# Nanobody design against a Saganbacteria thioredoxin

The nanobody covers the active-site face of a thioredoxin from Saganbacteria: the tryptophan, cysteine and prolines of the catalytic motif, along with the neighbouring loops. All structures and outcomes here come from model predictions, and none has been measured in an experiment.

Target sequence: MHNYQSTKGISDLSVALKSGRPVVVKLGADWCPPCRQMKPILTELKQELDGKAVILDLDIEKNRDLAKQFKVTLIPTTIFYDKSGKVKSVKVGFLSKQQIKRELGL

Starting nanobody: QVQLVESGGGLVQAGDSLRLACAASGIDLRTYTIGWFRQAPGKEREYIARISSSGGSTYYADSVKGRYTISRDNAKNTAYLQMNSLKPEDTANYYCAAEREVLINGVWAMKVYWGQGTQVTVSS

Structure prediction before any mutation:
């Protein structure tokens, strides 16, 4: 398969949206219990989906612009972008690894 | 409409005290954890104090422990942050938040309401 260019090192949303790969952005906080439950899931997905998708685990307080854009009042909120950088879906609350992969079409 | 409005900020000198208030309307704070955050220019936002809905459990960041006291007055729907022995490095925009875990359509999320912030400036 000729699509192995690494994506696990991408940490900037603007770079991610230009990567040509789907992008998953989770907005959360370390003081938020369901957000903490997702953290190991996202760490695993970064490795599993290296070269296939960009996974960003973003702190909502450091990313207030994005939180305002999506009118976030519940965390975690997970935004799914397609490979062209367009918003595909927005999911509220805890998501399992399988739910994230299904949303990505994997 | 839910609003959290911070007040009590201002310009003070090192060693002074200030009391911040976080007044809520549109929600009843009795069932919420109240947190205070601060953000200094060019710095990341810091979670500095938290008080449980019952008032029985508090948290303080090491940077403010012993100098700041969080409290709540549920009858007034208001939380407070008493800040003593202020230092120039305490200069920041201070925000309150009301937080509660909720179950929405079978999934866990954290409901968060934010205030707009109040500026505290401590001159040397």
């Amino acid at each position: 398969m000729h699509n192995y260019q690494s994506t696990k090192g991408i940490s900037d949303l603007s770079v991610a949206l230009k990567s040509g790969r789907p992008v998953v952005v989770k907005l959360g906080a370390d003081w938020c219990p369901p957000c903490r439950q997702m953290k190991p899931i996202l760490t695993e997905l970064k490795q599993e989906l290296d070269g296939k998708a960009v996974i960003l685990d973003l702190d909502i307080e450091k990313n207030r612009d994005l939180a305002k854009q999506f009118k976030v009042t519940l965390i975690p909120t997970t935004i799914f972008y397609d490979k062209s950088g367009k918003v595909k879906s927005v999911k509220v609350g805890f998501l399992s690894k399988q739910q994230i992969k299904r949303e990505l079409g994997l | 409409q839910v609003q959290l409005v911070e007040s009590g900020g201002g310009l003070v000198q090192a060693g002074d005290s200030l009391r911040l208030a976080c007044a809520a309307s549109g929600i009843d704070l009795r069932t919420y954890t109240i947190g205070w955050f601060r953000q200094a220019p060019g710095k990341e936002r810091e979670y500095i104090a938290r008080i449980s809905s019952s008032g029985g459990s508090t948290y303080y960041a090491d940077s403010v422990k012993g100098r700041y006291t969080i409290s709540r007055d549920n009858a007034k729907n208001t939380a407070y942050l008493q800040m003593n022995s202020l230092k120039p490095e305490d200069t920041a925009n201070y925000y309150c938040a009301a937080e509660r875990e909720v179950l929405i359509n079978g999934v866990w999320a954290m409901k968060v309401y934010w205030g707009q912030g109040t500026q505290v400036t401590v001159s040397s």

Residues are numbered sequentially along each chain, not by an antibody scheme. At the start, the binder's CDR3 loop forms backbone hydrogen bonds with target T73, I75 and F94. Binder framework residues F37, Y47 and W114 gather around target W31, and binder E44 makes a salt bridge with target K62.

Each variant is made from the parent, the best design so far, and compared with it. All edits are in the binder, and lie in CDR3 unless noted.

1. E99I and V112T change two residues that touch target W31. Binder V112 also contacts target I75 and forms the backbone hydrogen bond with T73. Predicted affinity falls sharply, and the model cannot place the binder reliably. A hydroxyl at 112 may be unwelcome between nonpolar side chains, but the two edits cannot be separated.

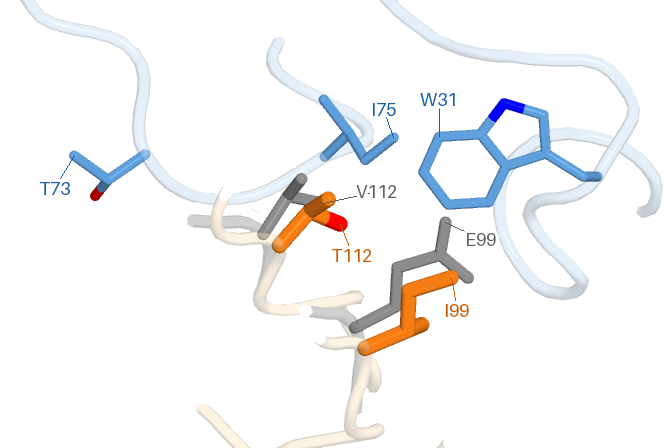
V112T and E99I near target W31, T73 and I75, with old side chains in gray, new ones in orange and target residues in blue. Dashes in these pictures mark polar contacts in a single prediction; the text follows the consensus of the predictions, so the two can differ.

2. V107T puts a hydroxyl on a residue that rests against target G93. Predicted affinity holds steady, so the parent stays. Threonine keeps the contact and adds a hydrogen bond to the backbone of target F94, which may only repay the cost of taking the hydroxyl out of water.

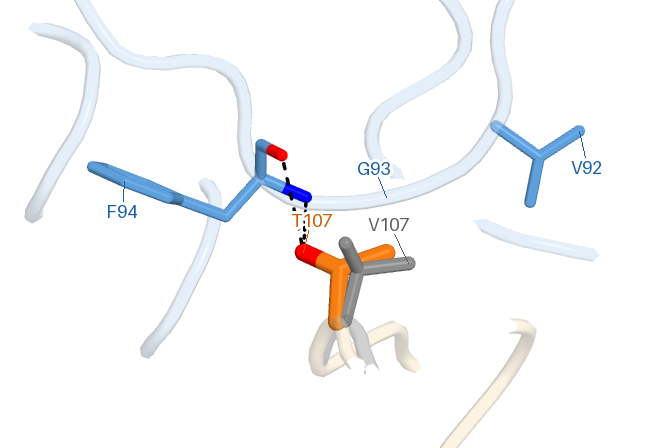
V107T beside target V92, G93 and F94.

3. E101G removes a side chain that touches target P33, while V107F places a ring by target G93. The pair leaves predicted affinity about where it was and is not kept. Glycine loses the contact, phenylalanine reaches target L95 as well as G93, and binder W108 picks up target P33 and Q37. Losses and gains may cancel, or neither may matter much.

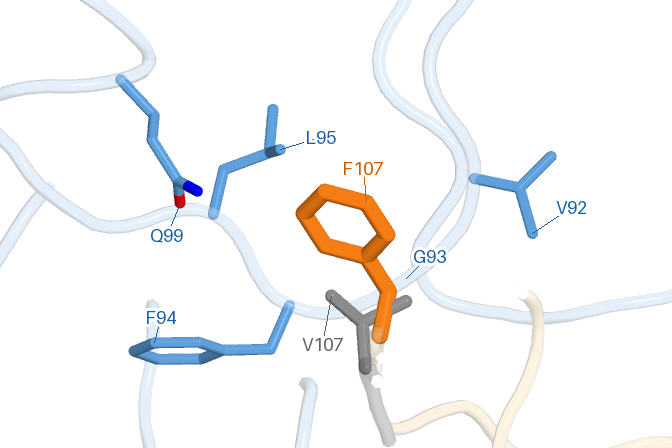
V107F with target G93, F94, L95 and nearby residues.

4. V102H enlarges a residue that only grazes target L74, and V107A trims the one against target G93. There is little change in predicted affinity, and the parent stands. Histidine makes fuller contact with L74, and alanine still reaches G93. Position 107 appears to accept a wide range of sizes.

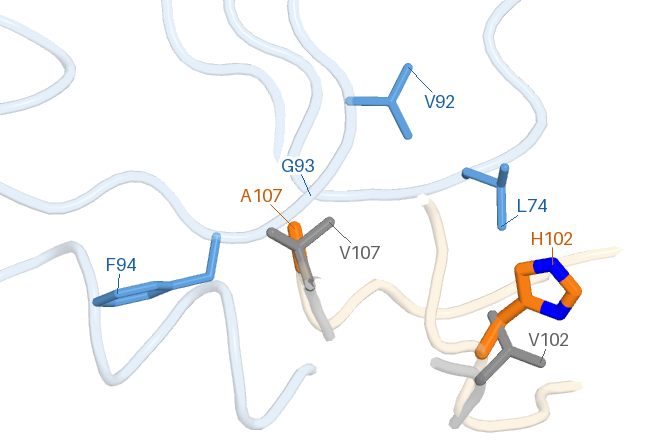
V107A and V102H near target L74, V92, G93 and F94.

5. V107Y and M110F introduce aromatic rings. Binder V107 touches target G93, while M110 lies against target C32, P33 and I75 and hydrogen-bonds to the I75 backbone. A large fall in predicted affinity follows, with no dependable model of the complex. Since variant 3 tolerates a ring at 107, M110F is the likelier cause: a rigid ring may not fit where flexible methionine does.

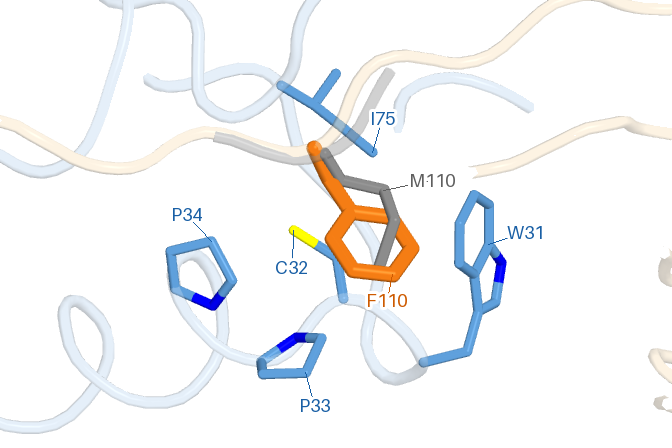
M110F among target W31, C32, P33, P34 and I75.

6. A109F replaces a methyl group that touches target L74 with a large aromatic side chain. Predicted affinity falls steeply, and the binder's position becomes uncertain. The ring is probably too broad for this site, where a clash could disturb the backbone hydrogen bonds made by binder residues 108 and 110.

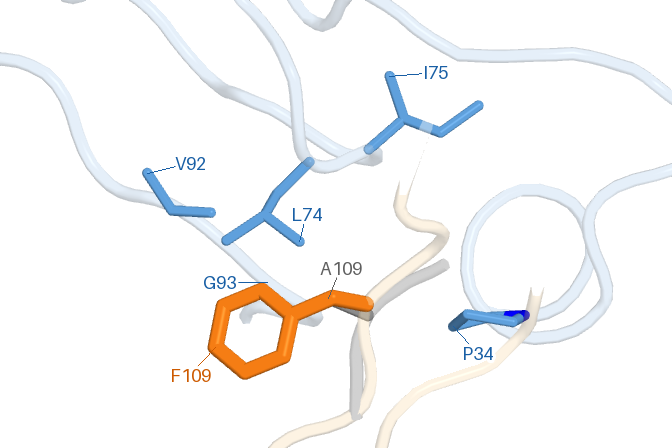
A109F with target L74, I75, V92 and G93.

7. A109M gives the same alanine, next to target L74, a long unbranched side chain. Predicted affinity rises, and this variant becomes the parent. Methionine keeps L74 and extends to target V92 and G93, while binder W108 gains target P33 and Q37. A slim, flexible chain seems able to fill nonpolar space that alanine leaves empty and phenylalanine cannot fit.

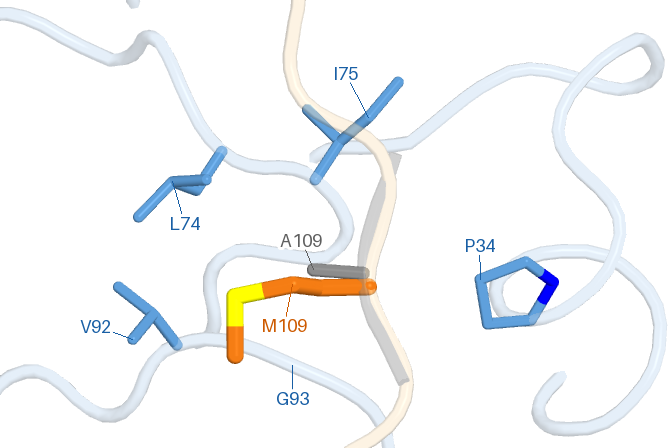
A109M with target L74, I75, V92 and G93.

8. E101F, V107I, W108P and K111P are made together. In the parent, binder E101 touches target P33, V107 touches G93 and K111 touches L74. Binder W108 covers target P33, P34 and Q37 and bonds to the F94 backbone. The variant's predicted affinity falls far below the parent's, and no trustworthy arrangement emerges. Proline at 111 could distort the backbone between the hydrogen-bonded residues 110 and 112, although no edit is isolated.

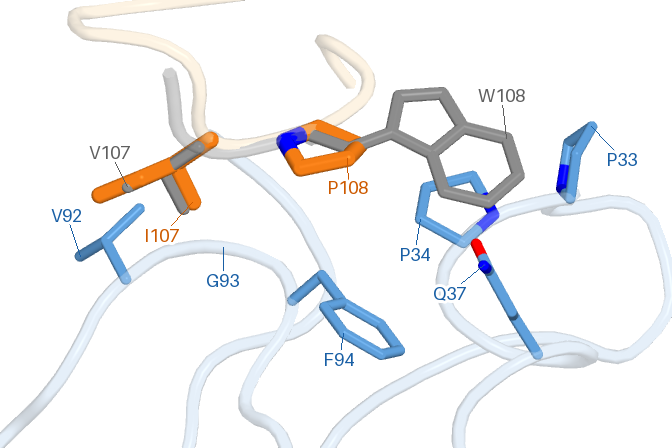
W108P and V107I near target P33, P34, Q37, G93 and F94.

9. E101N and K111L remove the charges from residues that contact target P33 and L74, respectively. The result is a steep fall in predicted affinity. Asparagine only brushes P33 and P34, and binder M110 loses P33. Meanwhile, leucine touches target T73 and L74, and binder framework Y95 meets target R64. These shifts do not clearly explain so large a fall, since variant 3 gives up the contact at 101 without harm.

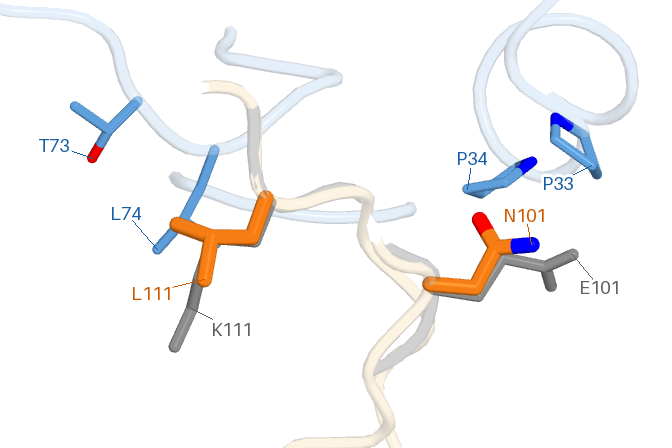
K111L and E101N with target P33, P34, T73 and L74.

10. This variant combines R100L, V107I, W108P and K111L. Binder R100 has no lasting target contact, V107 touches target G93, W108 spans P33, P34 and Q37, and K111 touches L74. Predicted affinity rises, and all four edits pass into the new parent. Binder L100 stays off the target, I107 keeps G93, and L111 touches T73 and L74. Binder P108 sits against target P34 and F94 and retains the F94 backbone hydrogen bond.

Proline may stiffen the loop in a useful shape, and leucine suits a nonpolar neighbour, but the credit belongs to the group. The result also points toward E101F or K111P in variant 8, and toward E101N in variant 9, though the combinations differ.

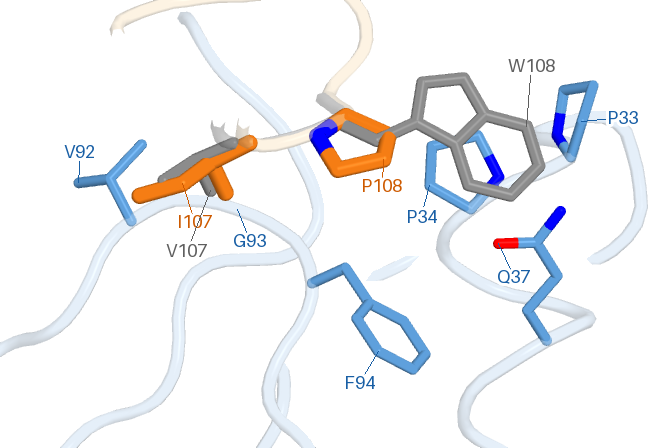
W108P and V107I near target P33, P34, Q37, G93 and F94.

11. I104V shortens a side chain that touches target L74. P108V replaces the proline that contacts target P34 and F94. Together they bring a large fall in predicted affinity. Binder V104 no longer reaches the target, V108 keeps only P34, and E101 loses target P33. The backbone hydrogen bond to F94 also disappears, suggesting that this part of the loop has slipped, though either edit could be responsible.

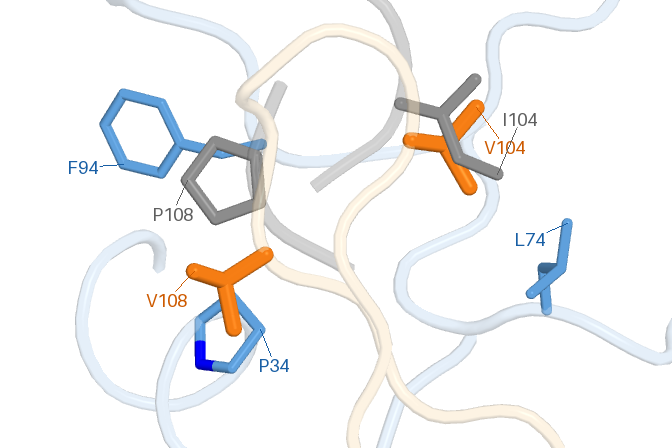
P108V and I104V near target P34, L74 and F94.

12. E99L exchanges the glutamate against target W31 for a nonpolar residue. Predicted affinity is essentially unchanged, so the edit is not adopted here. Leucine keeps the W31 contact, while binder M110 loses target P33. The charge at 99 appears dispensable, which shifts suspicion in variant 1 toward V112T or the particular branching of isoleucine.

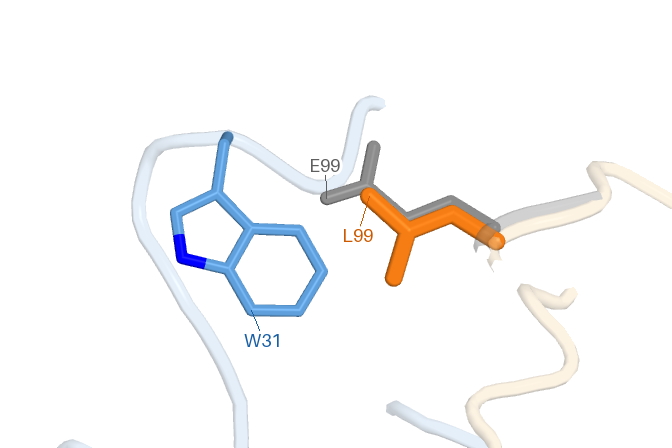
E99L beside target W31.

13. D28N and T33A alter CDR1 residues with no regular target contact. They come with E101G, at the contact with target P33, and M109L, at the contact with target L74, V92 and G93. Predicted affinity falls heavily, and the model settles on no convincing complex. Variant 3 tolerates E101G, so M109L is a reasonable suspect, but indirect effects from CDR1 remain possible.

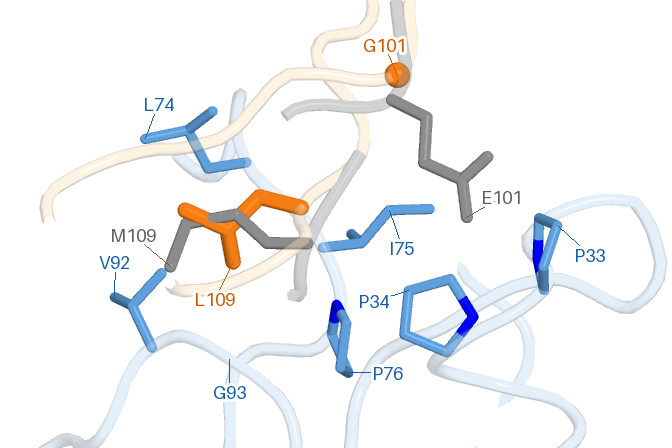
M109L and E101G near target P33, L74, V92 and G93.

14. E101A, I107T, M110F and L111A run along the contacting loop. Binder E101 touches target P33 and I107 touches G93; M110 meets W31, C32, P33 and I75, and L111 meets T73 and L74. Predicted affinity falls a long way, with the binder's placement unresolved. M110F is shared with variant 5, which strengthens the case against a ring there without proving it.

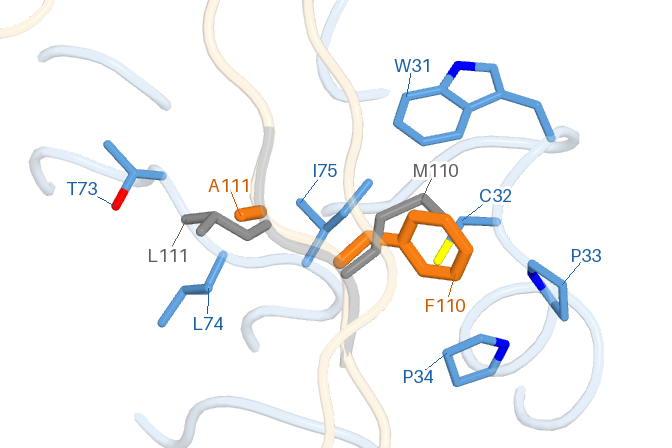
M110F and L111A with target W31, C32, P33, T73, L74 and I75.

15. M109L, on its own, replaces the methionine lying against target L74, V92 and G93. This single edit makes predicted affinity fall sharply. Leucine keeps L74 and G93 but misses V92, and binder I104 loses L74. Shape evidently matters more than hydrophobicity here: the shorter, forked side chain probably cannot follow methionine's path. This edit could also account for the outcome of variant 13.

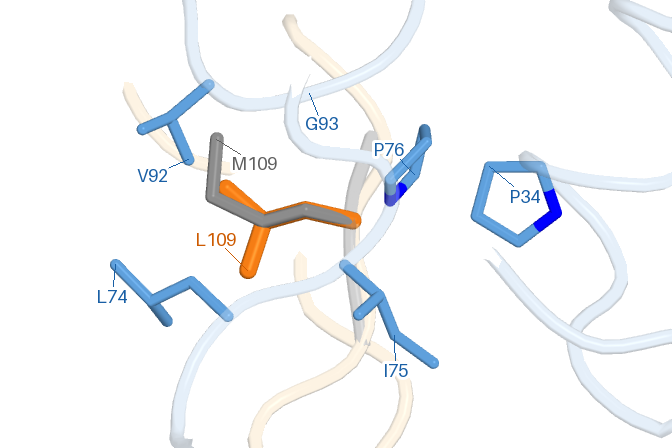
M109L with target L74, I75, V92 and G93.

16. E99L, against target W31, is paired with V102L, at a residue in faint contact with target L74. Predicted affinity rises, and the variant takes over as parent. Binder L99 keeps W31 and L102 still only skims L74, while I104 loses L74 and M110 loses target P33. Because E99L alone makes no clear difference, the gain seems to need V102L, either alone or in combination. The contacts do not explain it.

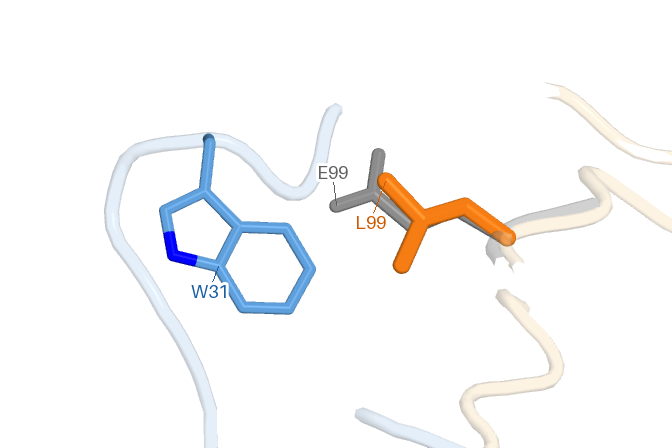
E99L beside target W31.

17. S54G in CDR2 and L103I change residues that have no consistent contact with the target. Predicted affinity stays level, and the parent is retained. Both new residues remain off the interface, which probably explains the lack of effect. A hydrogen bond appears between binder framework Q39 and target R64, without evident benefit.

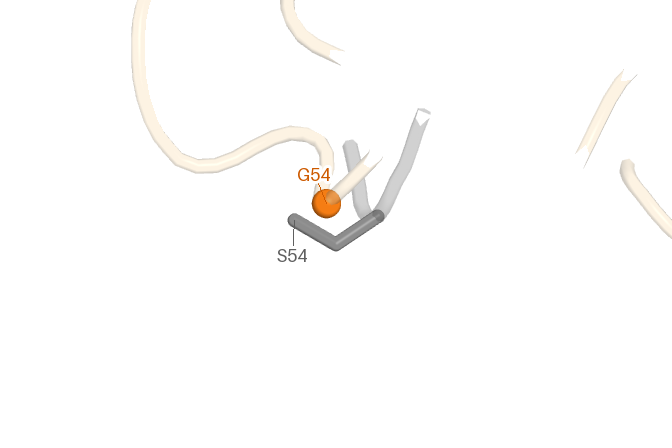
S54G, with no target residue close enough to be drawn.

18. I107V shortens the residue on target G93, and P108Y puts an aromatic ring in place of the proline against target P34 and F94. Predicted affinity hardly moves, and neither edit is carried forward. Valine keeps G93, tyrosine covers target P33, P34 and Q37, and binder M110 regains P33. The F94 backbone hydrogen bond survives, as it does with tryptophan and proline at 108, so preserving it may matter more than the choice among these side chains.

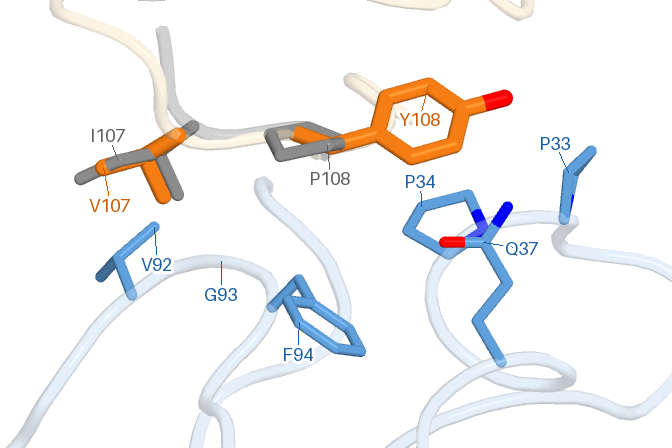
P108Y and I107V near target P33, P34, Q37, G93 and F94.

The best design overall is variant 16, which carries E99L, R100L, V102L, V107I, W108P, A109M and K111L. Its predicted affinity is far above that of the starting nanobody, and its interface is modelled with confidence.

Final nanobody: QVQLVESGGGLVQAGDSLRLACAASGIDLRTYTIGWFRQAPGKEREYIARISSSGGSTYYADSVKGRYTISRDNAKNTAYLQMNSLKPEDTANYYCAALLELLINGIPMMLVYWGQGTQVTVSS

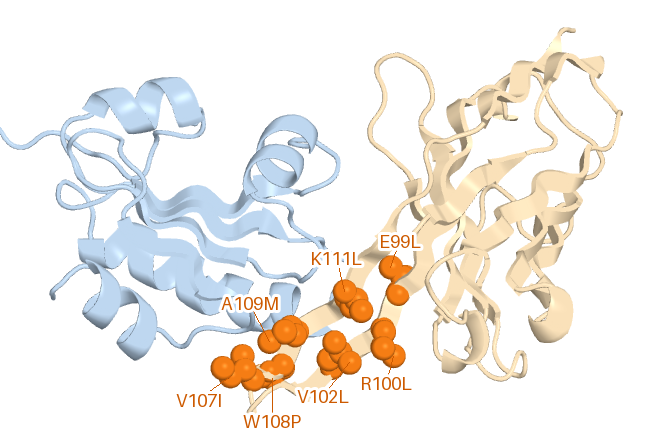
The whole final complex, with the target in pale blue, the binder in pale orange and side chains that differ from the start as orange spheres.

The predictions favor a largely nonpolar CDR3 held to this target by backbone hydrogen bonds, from binder 108 to target F94, 110 to I75 and 112 to T73. The clearest side-chain preference is methionine at binder 109, reaching across target L74, V92 and G93. Binder M110 and V112 are best left in place against the catalytic motif and I75, although neither is edited alone. The framework contacts with target W31, E61 and K62 persist, but their side chains are untested.

Other binder positions allow more choice. Position 107 accepts small, polar and aromatic residues, and 108 accepts proline, tryptophan or tyrosine. Leucines at 99, 100, 102 and 111 belong to favored combinations, though none is shown to help alone.

The predictions argue most directly against leucine or phenylalanine at binder 109. With less certainty, because other edits accompany them, they also disfavor phenylalanine at 110, proline at 111, threonine at 112, valine at 108, and asparagine or phenylalanine at 101.